# Tuning a minibinder against a Moorena calcium-binding protein

The target is a calcium-binding protein from an unclassified Moorena, possibly just one domain of it, and the binder is an 82-residue miniprotein.

Target sequence: MGNDTLFGGDGNDTLFGANPLAITPGLNEIDSLIGGSGGDLFVLGDANQAYYDDLGESDFAIITDLNLFEDRIQLHGNSAGYELQEETVILDSGDVVQGLGIYTIQESSGSNDLIGLIENSPIGLDLNDSVFEFV

Starting binder: GVIVYEDGIPIAEISYYYSDGNYTRAIIKPLDGNYSPAFKDKEIAKTVFELLKSSKNVDEFMEKLKKFLESRGFKNIEVVEV

Modelled complex:
Amino acid sequence: MGNDTLFGGDGNDTLFGANPLAITPGLNEIDSLIGGSGGDLFVLGDANQAYYDDLGESDFAIITDLNLFEDRIQLHGNSAGYELQEETVILDSGDVVQGLGIYTIQESSGSNDLIGLIENSPIGLDLNDSVFEFV
Amino acid sequence: GVIVYEDGIPIAEISYYYSDGNYTRAIIKPLDGNYSPAFKDKEIAKTVFELLKSSKNVDEFMEKLKKFLESRGFKNIEVVEV
């Protein structure tokens, strides 16, 4: 339903970026996912589909506290379907979020879809990093 | 969106989303990371978004953006709608 902030807290949490039971998970949503401590799994897609994979750059999840050594990001498919792009996002609230955007490659549309933004991502992070889990 | 050129070199792409009569967000992507660190500056990003929201159309935004960047020391700015 609208833009949400989700907190995992302590322990190893699984945070869903969108409702996986929806017909188009993440449609028209910008959600903030905060894992907290522990090894957390940020779910931006499942075996059936990527979340937020509609409306171009209009919907995506923001991961604010990714720990490359403990956390993981779940994505649909394989790394060939994605690209990473450094970017700055200015939200309607006036908030500015800077990080690494995760895009699904849209060969038929000519425009890639933004599904996630890793705030303050480490320099040089790429899709071969073990933080990314493809399903 | 638009692509910003300085002296013929593409330095940034600016995408924007329009819903219900308003611009609801913008995304600035540096295209030459060593050439245009200014597009990673949060205050410049806010100014770009304010220029977008204050413009009646894309042509006006493009003109304002060119002038703004040139006022900040950029040379020979061209802005192209894509």
């Amino acid at each position: 339903m609208g833009n949400d902030t989700l907190f995992g807290g302590d322990g190893n949490d699984t945070l869903f970026g969108a409702n996986p039971l929806a017909i188009t998970p993440g449609l028209n949503e910008i959600d903030s996912l905060i894992g907290g401590s522990g090894g957390d799994l940020f779910v931006l897609g499942d075996a059936n589909q990527a979340y937020y994979d509609d409306l171009g750059e209009s919907d995506f999840a923001i991961i604010t506290d990714l720990n490359l050594f403990e956390d993981r990001i779940q994505l649909h498919g394989n790394s060939a379907g994605y690209e990473l792009q450094e970017e700055t996002v200015i939200l309607d609230s006036g908030d500015v979020v800077q990080g690494l955007g995760i895009y699904t490659i849209q060969e038929s549309s000519g425009s890639n879809d933004l599904i996630g933004l890793i705030e303050n991502s480490p320099i040089g992070l790429d899709l071969n990093d073990s933080v990314f889990e493809f399903v | 969106g638009v692509i910003v050129y300085e002296d013929g070199i593409p330095i940034a792409e600016i995408s924007y989303y329009y819903s219900d009569g308003n611009y609801t967000r913008a995304i600035i992507k540096p295209l030459d990371g060593n050439y245009s660190p200014a597009f990673k500056d949060k205050e410049i990003a806010k100014t770009v978004f304010e220029l977008l929201k204050s413009s009646k159309n894309v042509d006006e935004f493009m003109e304002k953006l060119k002038k703004f960047l040139e006022s900040r020391g950029f040379k020979n700015i061209e802005v192209v709608e894509v």

Nothing here is measured in a lab: the structures and the effects on binding are all computed.

The site centers on a target strand running from Gln85 to Leu91. The binder's third strand lies alongside it, with binder Thr24, Ala26 and Ile28 making backbone hydrogen bonds to target Asp92, Ile90 and Thr88, respectively. The intervening side chains, binder Arg25, Ile27 and Lys29, face a surface that includes target Glu57, Ser58, Val89 and Tyr103. On the strand's other face, the binder's first helix covers target Ile90 and Val96, and the loop before it reaches target Glu86 and Gln98. Every swap below is in the binder.

## 1. Tyr17Pro

The first mutant is Tyr17Pro, and predicted binding is essentially unaffected. Tyr17, on the binder's second strand, rests against target Ser58. Proline keeps that contact and also meets target Glu57, so the aromatic ring seems dispensable here. With nothing gained, the starting design stays.

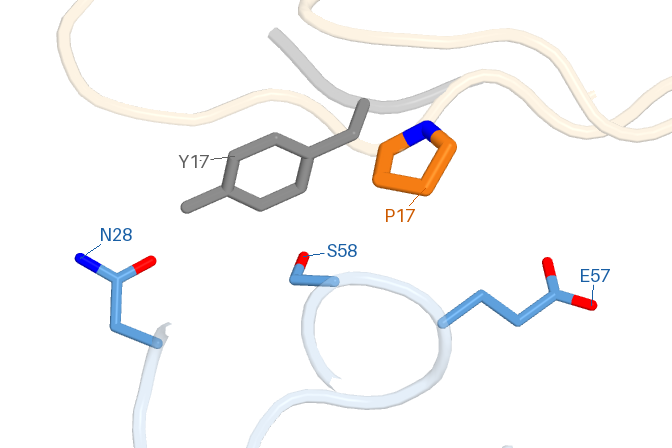
Tyr17Pro near target Asn28, Glu57 and Ser58, with the old side chain in gray, the new one in orange and target residues in blue. Only one of the repeated predictions is pictured each time, with dashes for its possible hydrogen bonds; the text counts only contacts that most of the models share.

## 2. Ile28Val + Lys29Arg

The Ile28Val + Lys29Arg mutant is predicted to be a worse binder than the starting design. Binder Ile28 pairs with the backbone of target Thr88 and leans on target Ile90, while binder Lys29 forms a salt bridge with target Glu57 and touches Gln85 and Tyr103.

The mutant cannot be placed reliably on the target, so its contacts are unknown. Valine offers less nonpolar surface, and arginine keeps the charge but changes its shape and reach. Either could matter, and both are dropped.

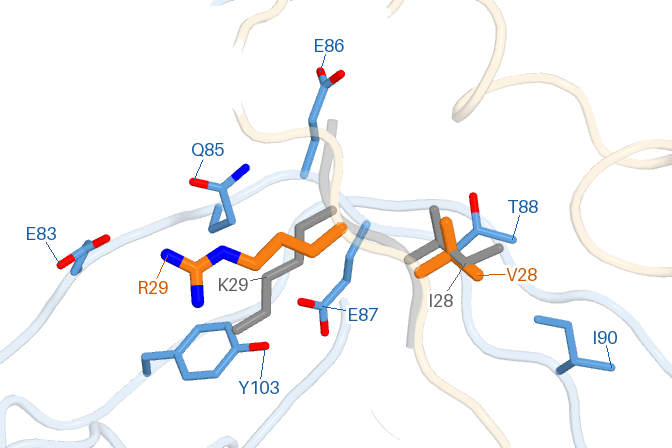
Ile28Val + Lys29Arg, with target residues including Gln85, Thr88, Ile90 and Tyr103.

## 3. Arg25Tyr

Arg25Tyr, on the pairing strand, has a neutral influence on predicted binding. Arginine lies against target Ile30 and Ser58 and hydrogen bonds to the Ser58 backbone. Tyrosine does the same, and adds contact with target Leu91 and a hydrogen bond to the backbone of target Glu57. The position apparently does not need a positive charge, but the extra contacts bring no clear benefit, and Arg25 stays.

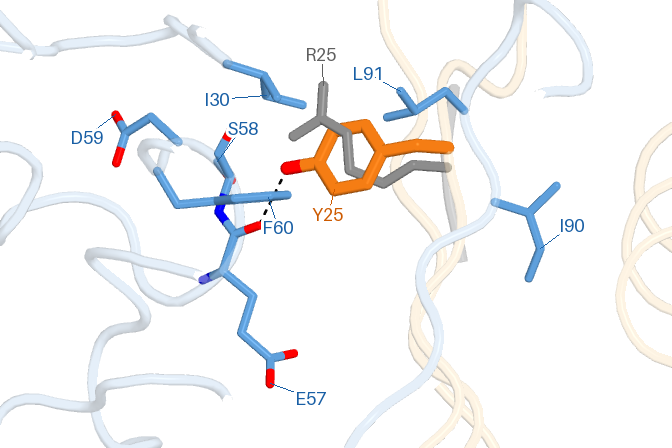
Arg25Tyr beside target Ile30, Glu57, Ser58, Phe60 and Leu91.

## 4. Pro30Tyr

When Pro30Tyr is introduced into the starting design, predicted binding improves. Proline, at the end of the pairing strand, only grazes target Gln85, Glu86 and Glu87. Tyr30 makes backbone hydrogen bonds with Gln85 and Glu86, lies along Glu86, Glu87 and Thr88, and hydrogen bonds to Thr88. Elsewhere, binder Ser15 loses its hydrogen bond to target Glu57, and binder Arg25 loses touch with target Ile30.

Proline has no backbone NH and restricts the chain's shape, so the gain may come from removing it as much as from adding tyrosine. This mutant becomes the best design so far.

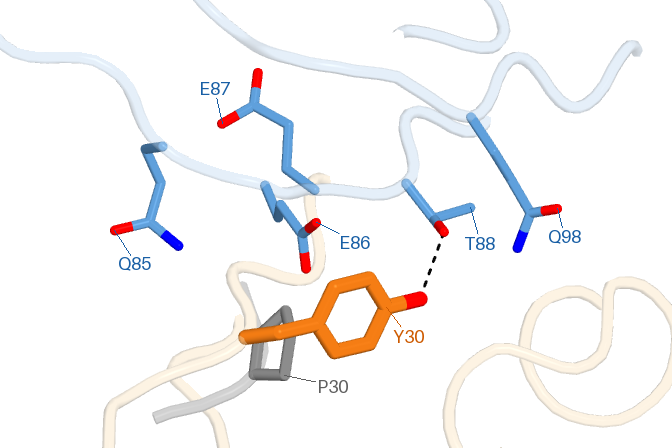
Pro30Tyr alongside target Gln85, Glu86, Glu87 and Thr88.

## 5. Ile28Gln + Lys40Tyr

The next mutant is Ile28Gln + Lys40Tyr, and predicted binding is greatly diminished. Binder Ile28 shields target Ile90, and Lys40, in the binder's loop, forms a salt bridge with target Glu86 and a backbone hydrogen bond with target Gln98.

No dependable bound structure emerges. Glutamine would put a polar amide against a hydrophobic neighbor, and tyrosine cannot supply the salt bridge. Both are plausible causes, and neither swap is kept.

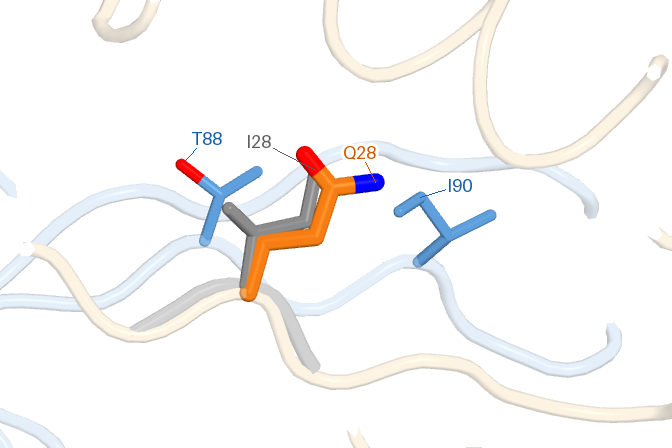
The Ile28Gln swap, with target Thr88 and Ile90.

## 6. Thr24Pro

The Thr24Pro mutant is expected to bind worse than the best design so far. Binder Thr24 pairs backbone to backbone with target Asp92. Proline loses that bond and only brushes target Ile90, Leu91 and Asp92. Its rigid ring probably suits this end of the paired strands poorly, so threonine is retained.

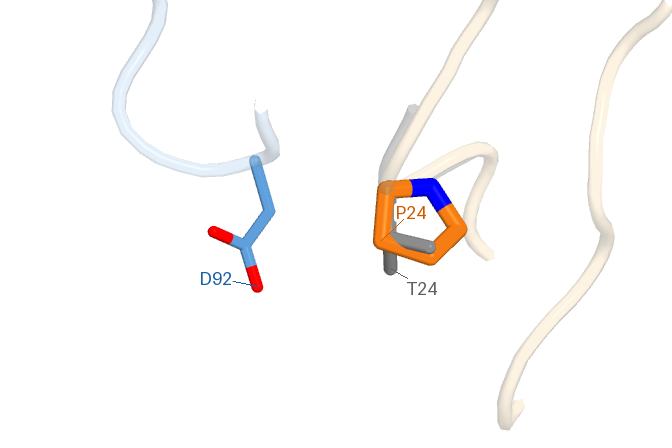
Thr24Pro opposite target Asp92.

## 7. Ser15Gly + Phe49Tyr

Ser15Gly + Phe49Tyr strongly disfavors binding in the prediction. Ser15, on the binder's second strand, by now makes only a glancing contact with target Glu57, while Phe49, on the helix, sits against target Ile90.

The mutant's position on the target is too uncertain to read. Glycine may loosen the binder's sheet, or tyrosine's hydroxyl may be unwelcome in a nonpolar contact. The two effects cannot be separated, and the pair is discarded.

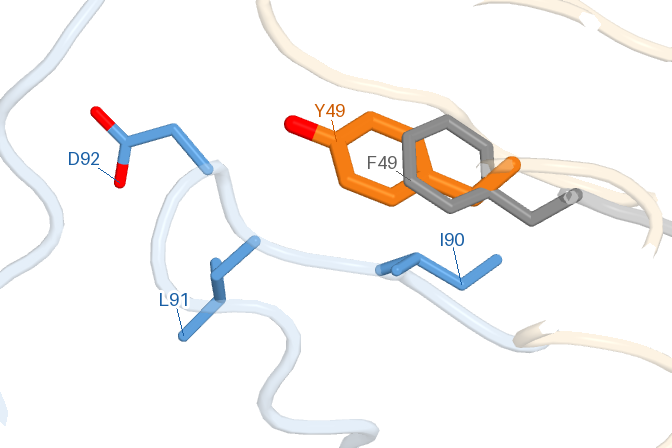
The Phe49Tyr swap near target Ile90, Leu91 and Asp92.

## 8. Arg25His

When Arg25His is introduced into the best design so far, predicted binding improves. In this background, arginine touches target Ser58 and Val89 and hydrogen bonds to the Ser58 backbone. Histidine keeps both neighbors, adds target Ile30, Phe60 and Leu91, and hydrogen bonds to the backbone of target Glu57 instead. A compact ring with polar nitrogens seems well suited to this hydrophobic patch edged by backbone groups.

Meanwhile, binder Phe49 gains contact with target Asp92, and binder Tyr30 gives up its backbone pairing with target Glu86 and its packing against Thr88. His25 is carried forward with Tyr30.

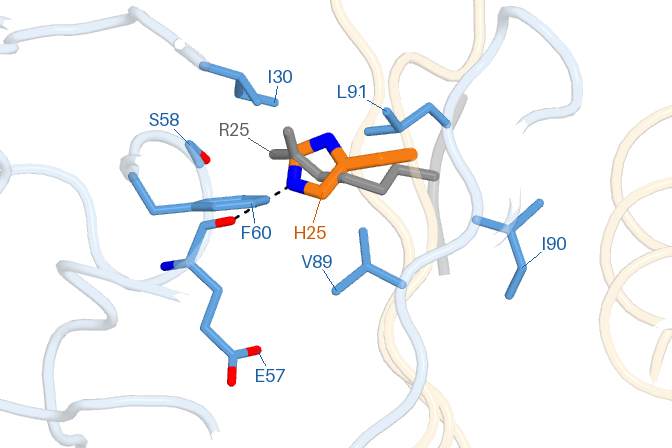
Arg25His among target Ile30, Glu57, Ser58, Phe60, Val89 and Leu91.

## 9. Thr24Pro

Thr24Pro is examined again, now beside His25, and predicted binding is sharply diminished. This time a backbone hydrogen bond to target Asp92 survives, presumably through proline's carbonyl. Binder Ser15 even regains its bond to target Glu57, and binder Tyr30 its pairing with target Glu86.

These contacts do not explain the loss. Since proline fares badly in both backgrounds, backbone strain is a reasonable guess. Thr24 stays.

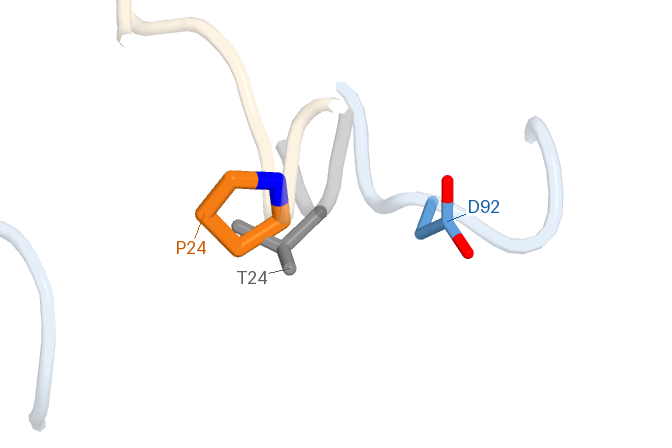
Thr24Pro next to target Asp92.

## 10. Ile27Lys + Phe49Met

The Ile27Lys + Phe49Met mutant is predicted to bind far worse than the best design so far. Binder Ile27 nestles among target Glu57, Glu87 and Val89. Lysine keeps only Val89 and hydrogen bonds to target Tyr103, forming no salt bridge with either glutamate. Met49 touches target Ile90 and Asp92, as phenylalanine does.

Nearby, binder Lys29 loses its salt bridge to target Glu57 and its contact with Gln85, and binder Tyr17 loses a hydrogen bond to Glu57. New contacts with target Thr88, Gly94 and Val96 do not compensate. The disruption around Glu57 suggests lysine fits poorly, though methionine may share the blame. Both are dropped.

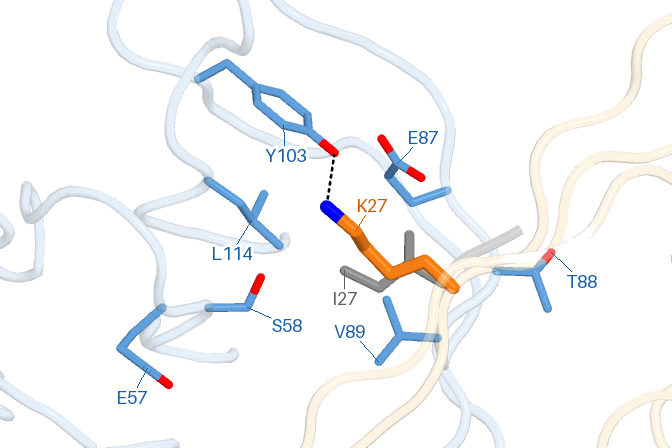
The Ile27Lys swap, with target Glu57, Glu87, Val89 and Tyr103.

## 11. His25Tyr

His25Tyr disfavors predicted binding. Tyrosine keeps target Ile30, Ser58 and Leu91 and hydrogen bonds to the backbones of Glu57 and Ser58, but it lacks histidine's contacts with Phe60 and Val89. Binder Phe49 also leaves target Asp92, while binder Tyr30 recovers its contacts at target Glu86 and Thr88.

This agrees with tyrosine merely matching arginine earlier. The smaller ring probably fits the patch better, and His25 is kept.

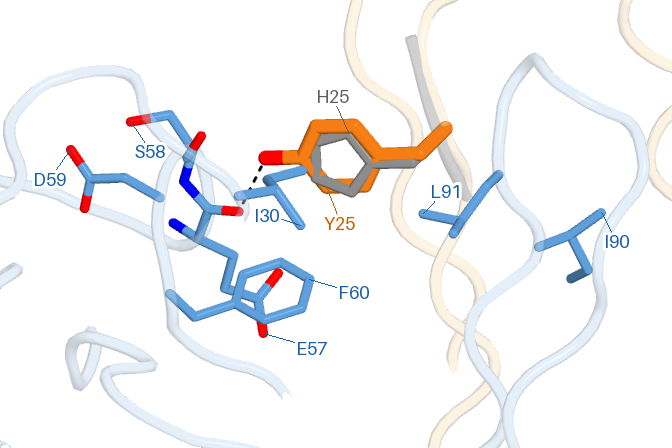
His25Tyr beside target Ile30, Glu57, Ser58, Phe60 and Leu91.

## 12. Ala26Asp

When Ala26Asp is introduced, predicted binding is severely weakened. Binder Ala26 sits in the middle of the pairing strand, bonded to the backbone of target Ile90. The mutant has no trustworthy bound arrangement. Aspartate is a poor strand former and would likely bury a charge near Ile90, either of which could undo the pairing. Alanine remains.

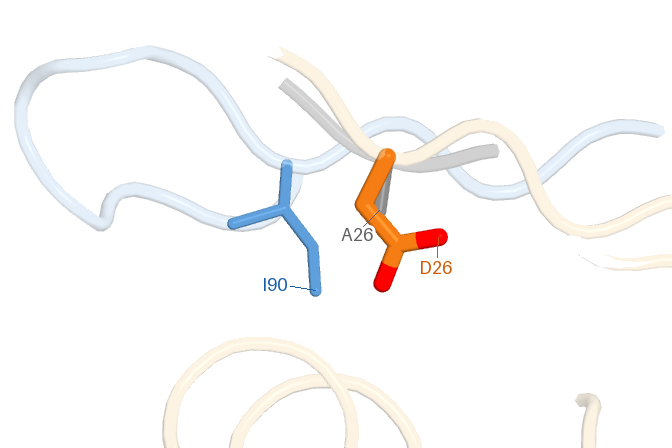
Ala26Asp opposite target Ile90.

## 13. Ile27Met

Here the swap is Ile27Met, and predicted binding is diminished. Methionine keeps isoleucine's contacts with target Glu87 and Val89 and reaches Leu114, but loses Glu57. Being hydrophobic is evidently not enough. Isoleucine's branched, strand-favoring shape may fit better than a long, flexible chain, whether methionine or lysine. Ile27 is retained.

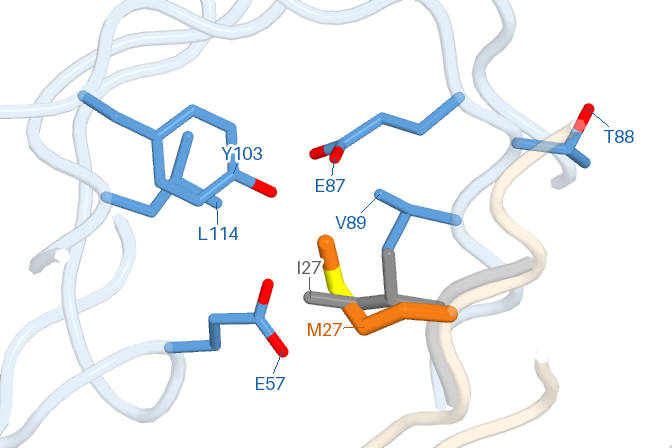
Ile27Met among target Glu57, Glu87, Val89 and Leu114.

## 14. Tyr30Asp

The Tyr30Asp mutant is predicted to bind neither better nor worse than the best design so far. Tyrosine lies against target Glu86 and Glu87 and hydrogen bonds to Thr88, whereas aspartate only skims Gln85. The backbone of binder Phe39 picks up a hydrogen bond to target Thr88, which may offset the loss.

Tyrosine's side-chain contacts therefore seem replaceable, consistent with the earlier gain owing something to proline's removal. Tyr30 stays.

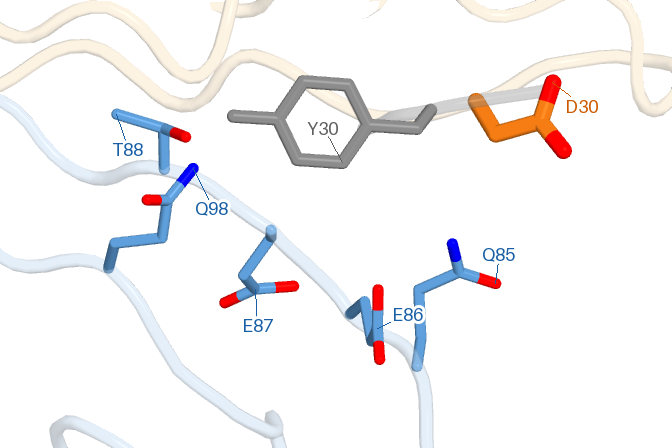
Tyr30Asp alongside target Gln85, Glu86, Glu87 and Thr88.

## 15. Asp41Ser

Asp41Ser, in the loop before the binder's helix, has a neutral influence on predicted binding. Both residues sit at the fringe of the interface, scarcely meeting target Gln98. Removing the charge seems to matter little there, and the swap is not adopted.

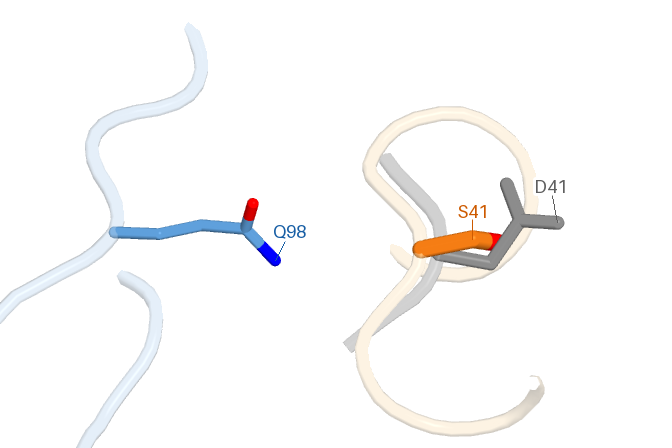
Asp41Ser near target Gln98.

## 16. Lys40Arg + Lys42Arg

When Lys40Arg + Lys42Arg is introduced, predicted binding improves. Binder Arg40 preserves the salt bridge to target Glu86 and the backbone hydrogen bond to target Gln98. On the helix, Arg42 rests against target Val96 and Gln98 as lysine does, and adds hydrogen bonds to Gln98 and the Val96 backbone. Binder Tyr30 also regains its pairing with target Glu86 and its packing against Thr88.

Arginine's guanidinium can donate hydrogen bonds in several directions, which may explain the gain, but neither swap is tested alone. Both are carried forward.

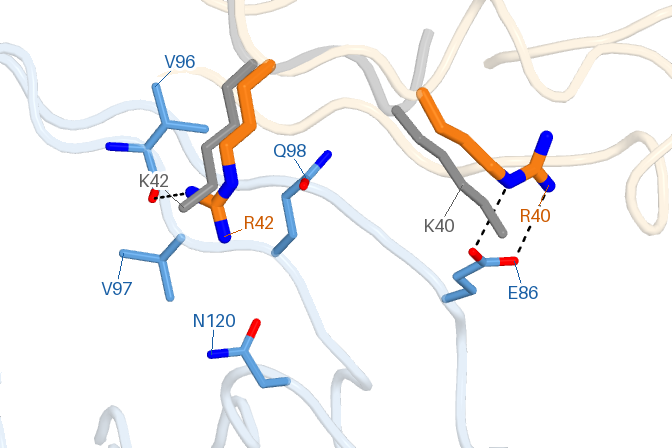
Lys40Arg + Lys42Arg, with target Glu86, Val96, Val97 and Gln98.

## 17. Tyr30His + Arg42Trp

With Tyr30His + Arg42Trp, predicted binding is diminished. Binder His30 keeps tyrosine's hydrogen bonds to target Gln85, Glu86 and Thr88, but no longer lies against Thr88. Binder Trp42 still touches target Val96 and Gln98 and bonds to Gln98, but loses the bond to the Val96 backbone.

Since position 30 tolerated aspartate, suspicion leans toward tryptophan, which also removes a positive charge facing an acidic target. That remains an inference, and neither swap is kept.

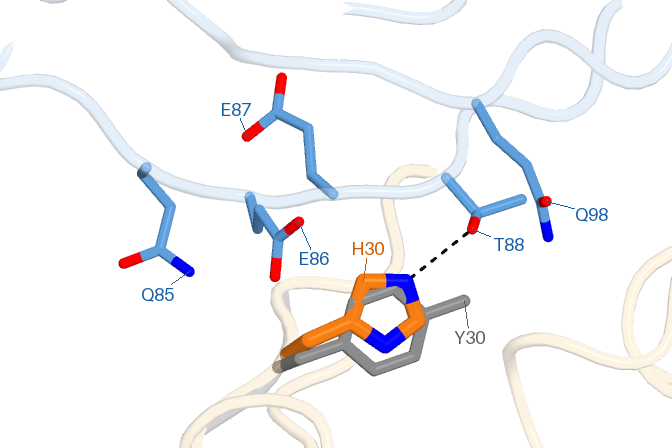
The Tyr30His swap alongside target Gln85, Glu86, Glu87 and Thr88.

## The final design and what the target wants

The best design overall carries Arg25His + Pro30Tyr + Lys40Arg + Lys42Arg. It is predicted to bind far better than the starting design, and its interface is modelled with confidence.

Final binder: GVIVYEDGIPIAEISYYYSDGNYTHAIIKYLDGNYSPAFRDREIAKTVFELLKSSKNVDEFMEKLKKFLESRGFKNIEVVEV

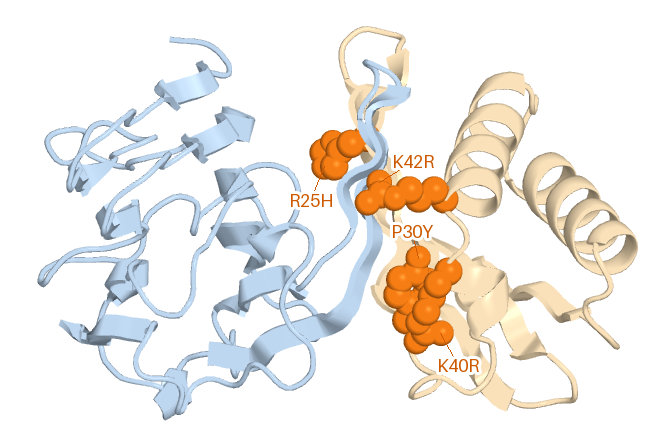
The whole final complex, with the target in pale blue, the binder in pale orange and the side chains that differ from the start as orange spheres.

The predictions favor an intact binder strand from position 24 to 30, paired with the target's Gln85 to Asp92 stretch. Along it they favor threonine at 24, a compact histidine at 25 against target Ile30, Phe60 and Leu91, a small alanine at 26, and branched isoleucine at 27 over target Val89. Tyrosine at 30 beats proline, although aspartate does about as well as tyrosine.

Around that strand, the favored design covers target Ile90 with nonpolar Ile28, Ala45 and Phe49. It sets Lys29 against target Glu57, Arg40 against Glu86, and Arg42 against Val96 and Gln98. The evidence for positions 28, 29, 40, 42 and 49 comes only from paired swaps, so their individual needs are less certain. Binder positions 17 and 41 tolerate the swaps tried.

The predictions disfavor proline at either end of the pairing strand, aspartate at 26, and long, flexible side chains at 27. They also caution against judging a swap by its new contacts alone, since several mutants gain contacts without any better predicted binding.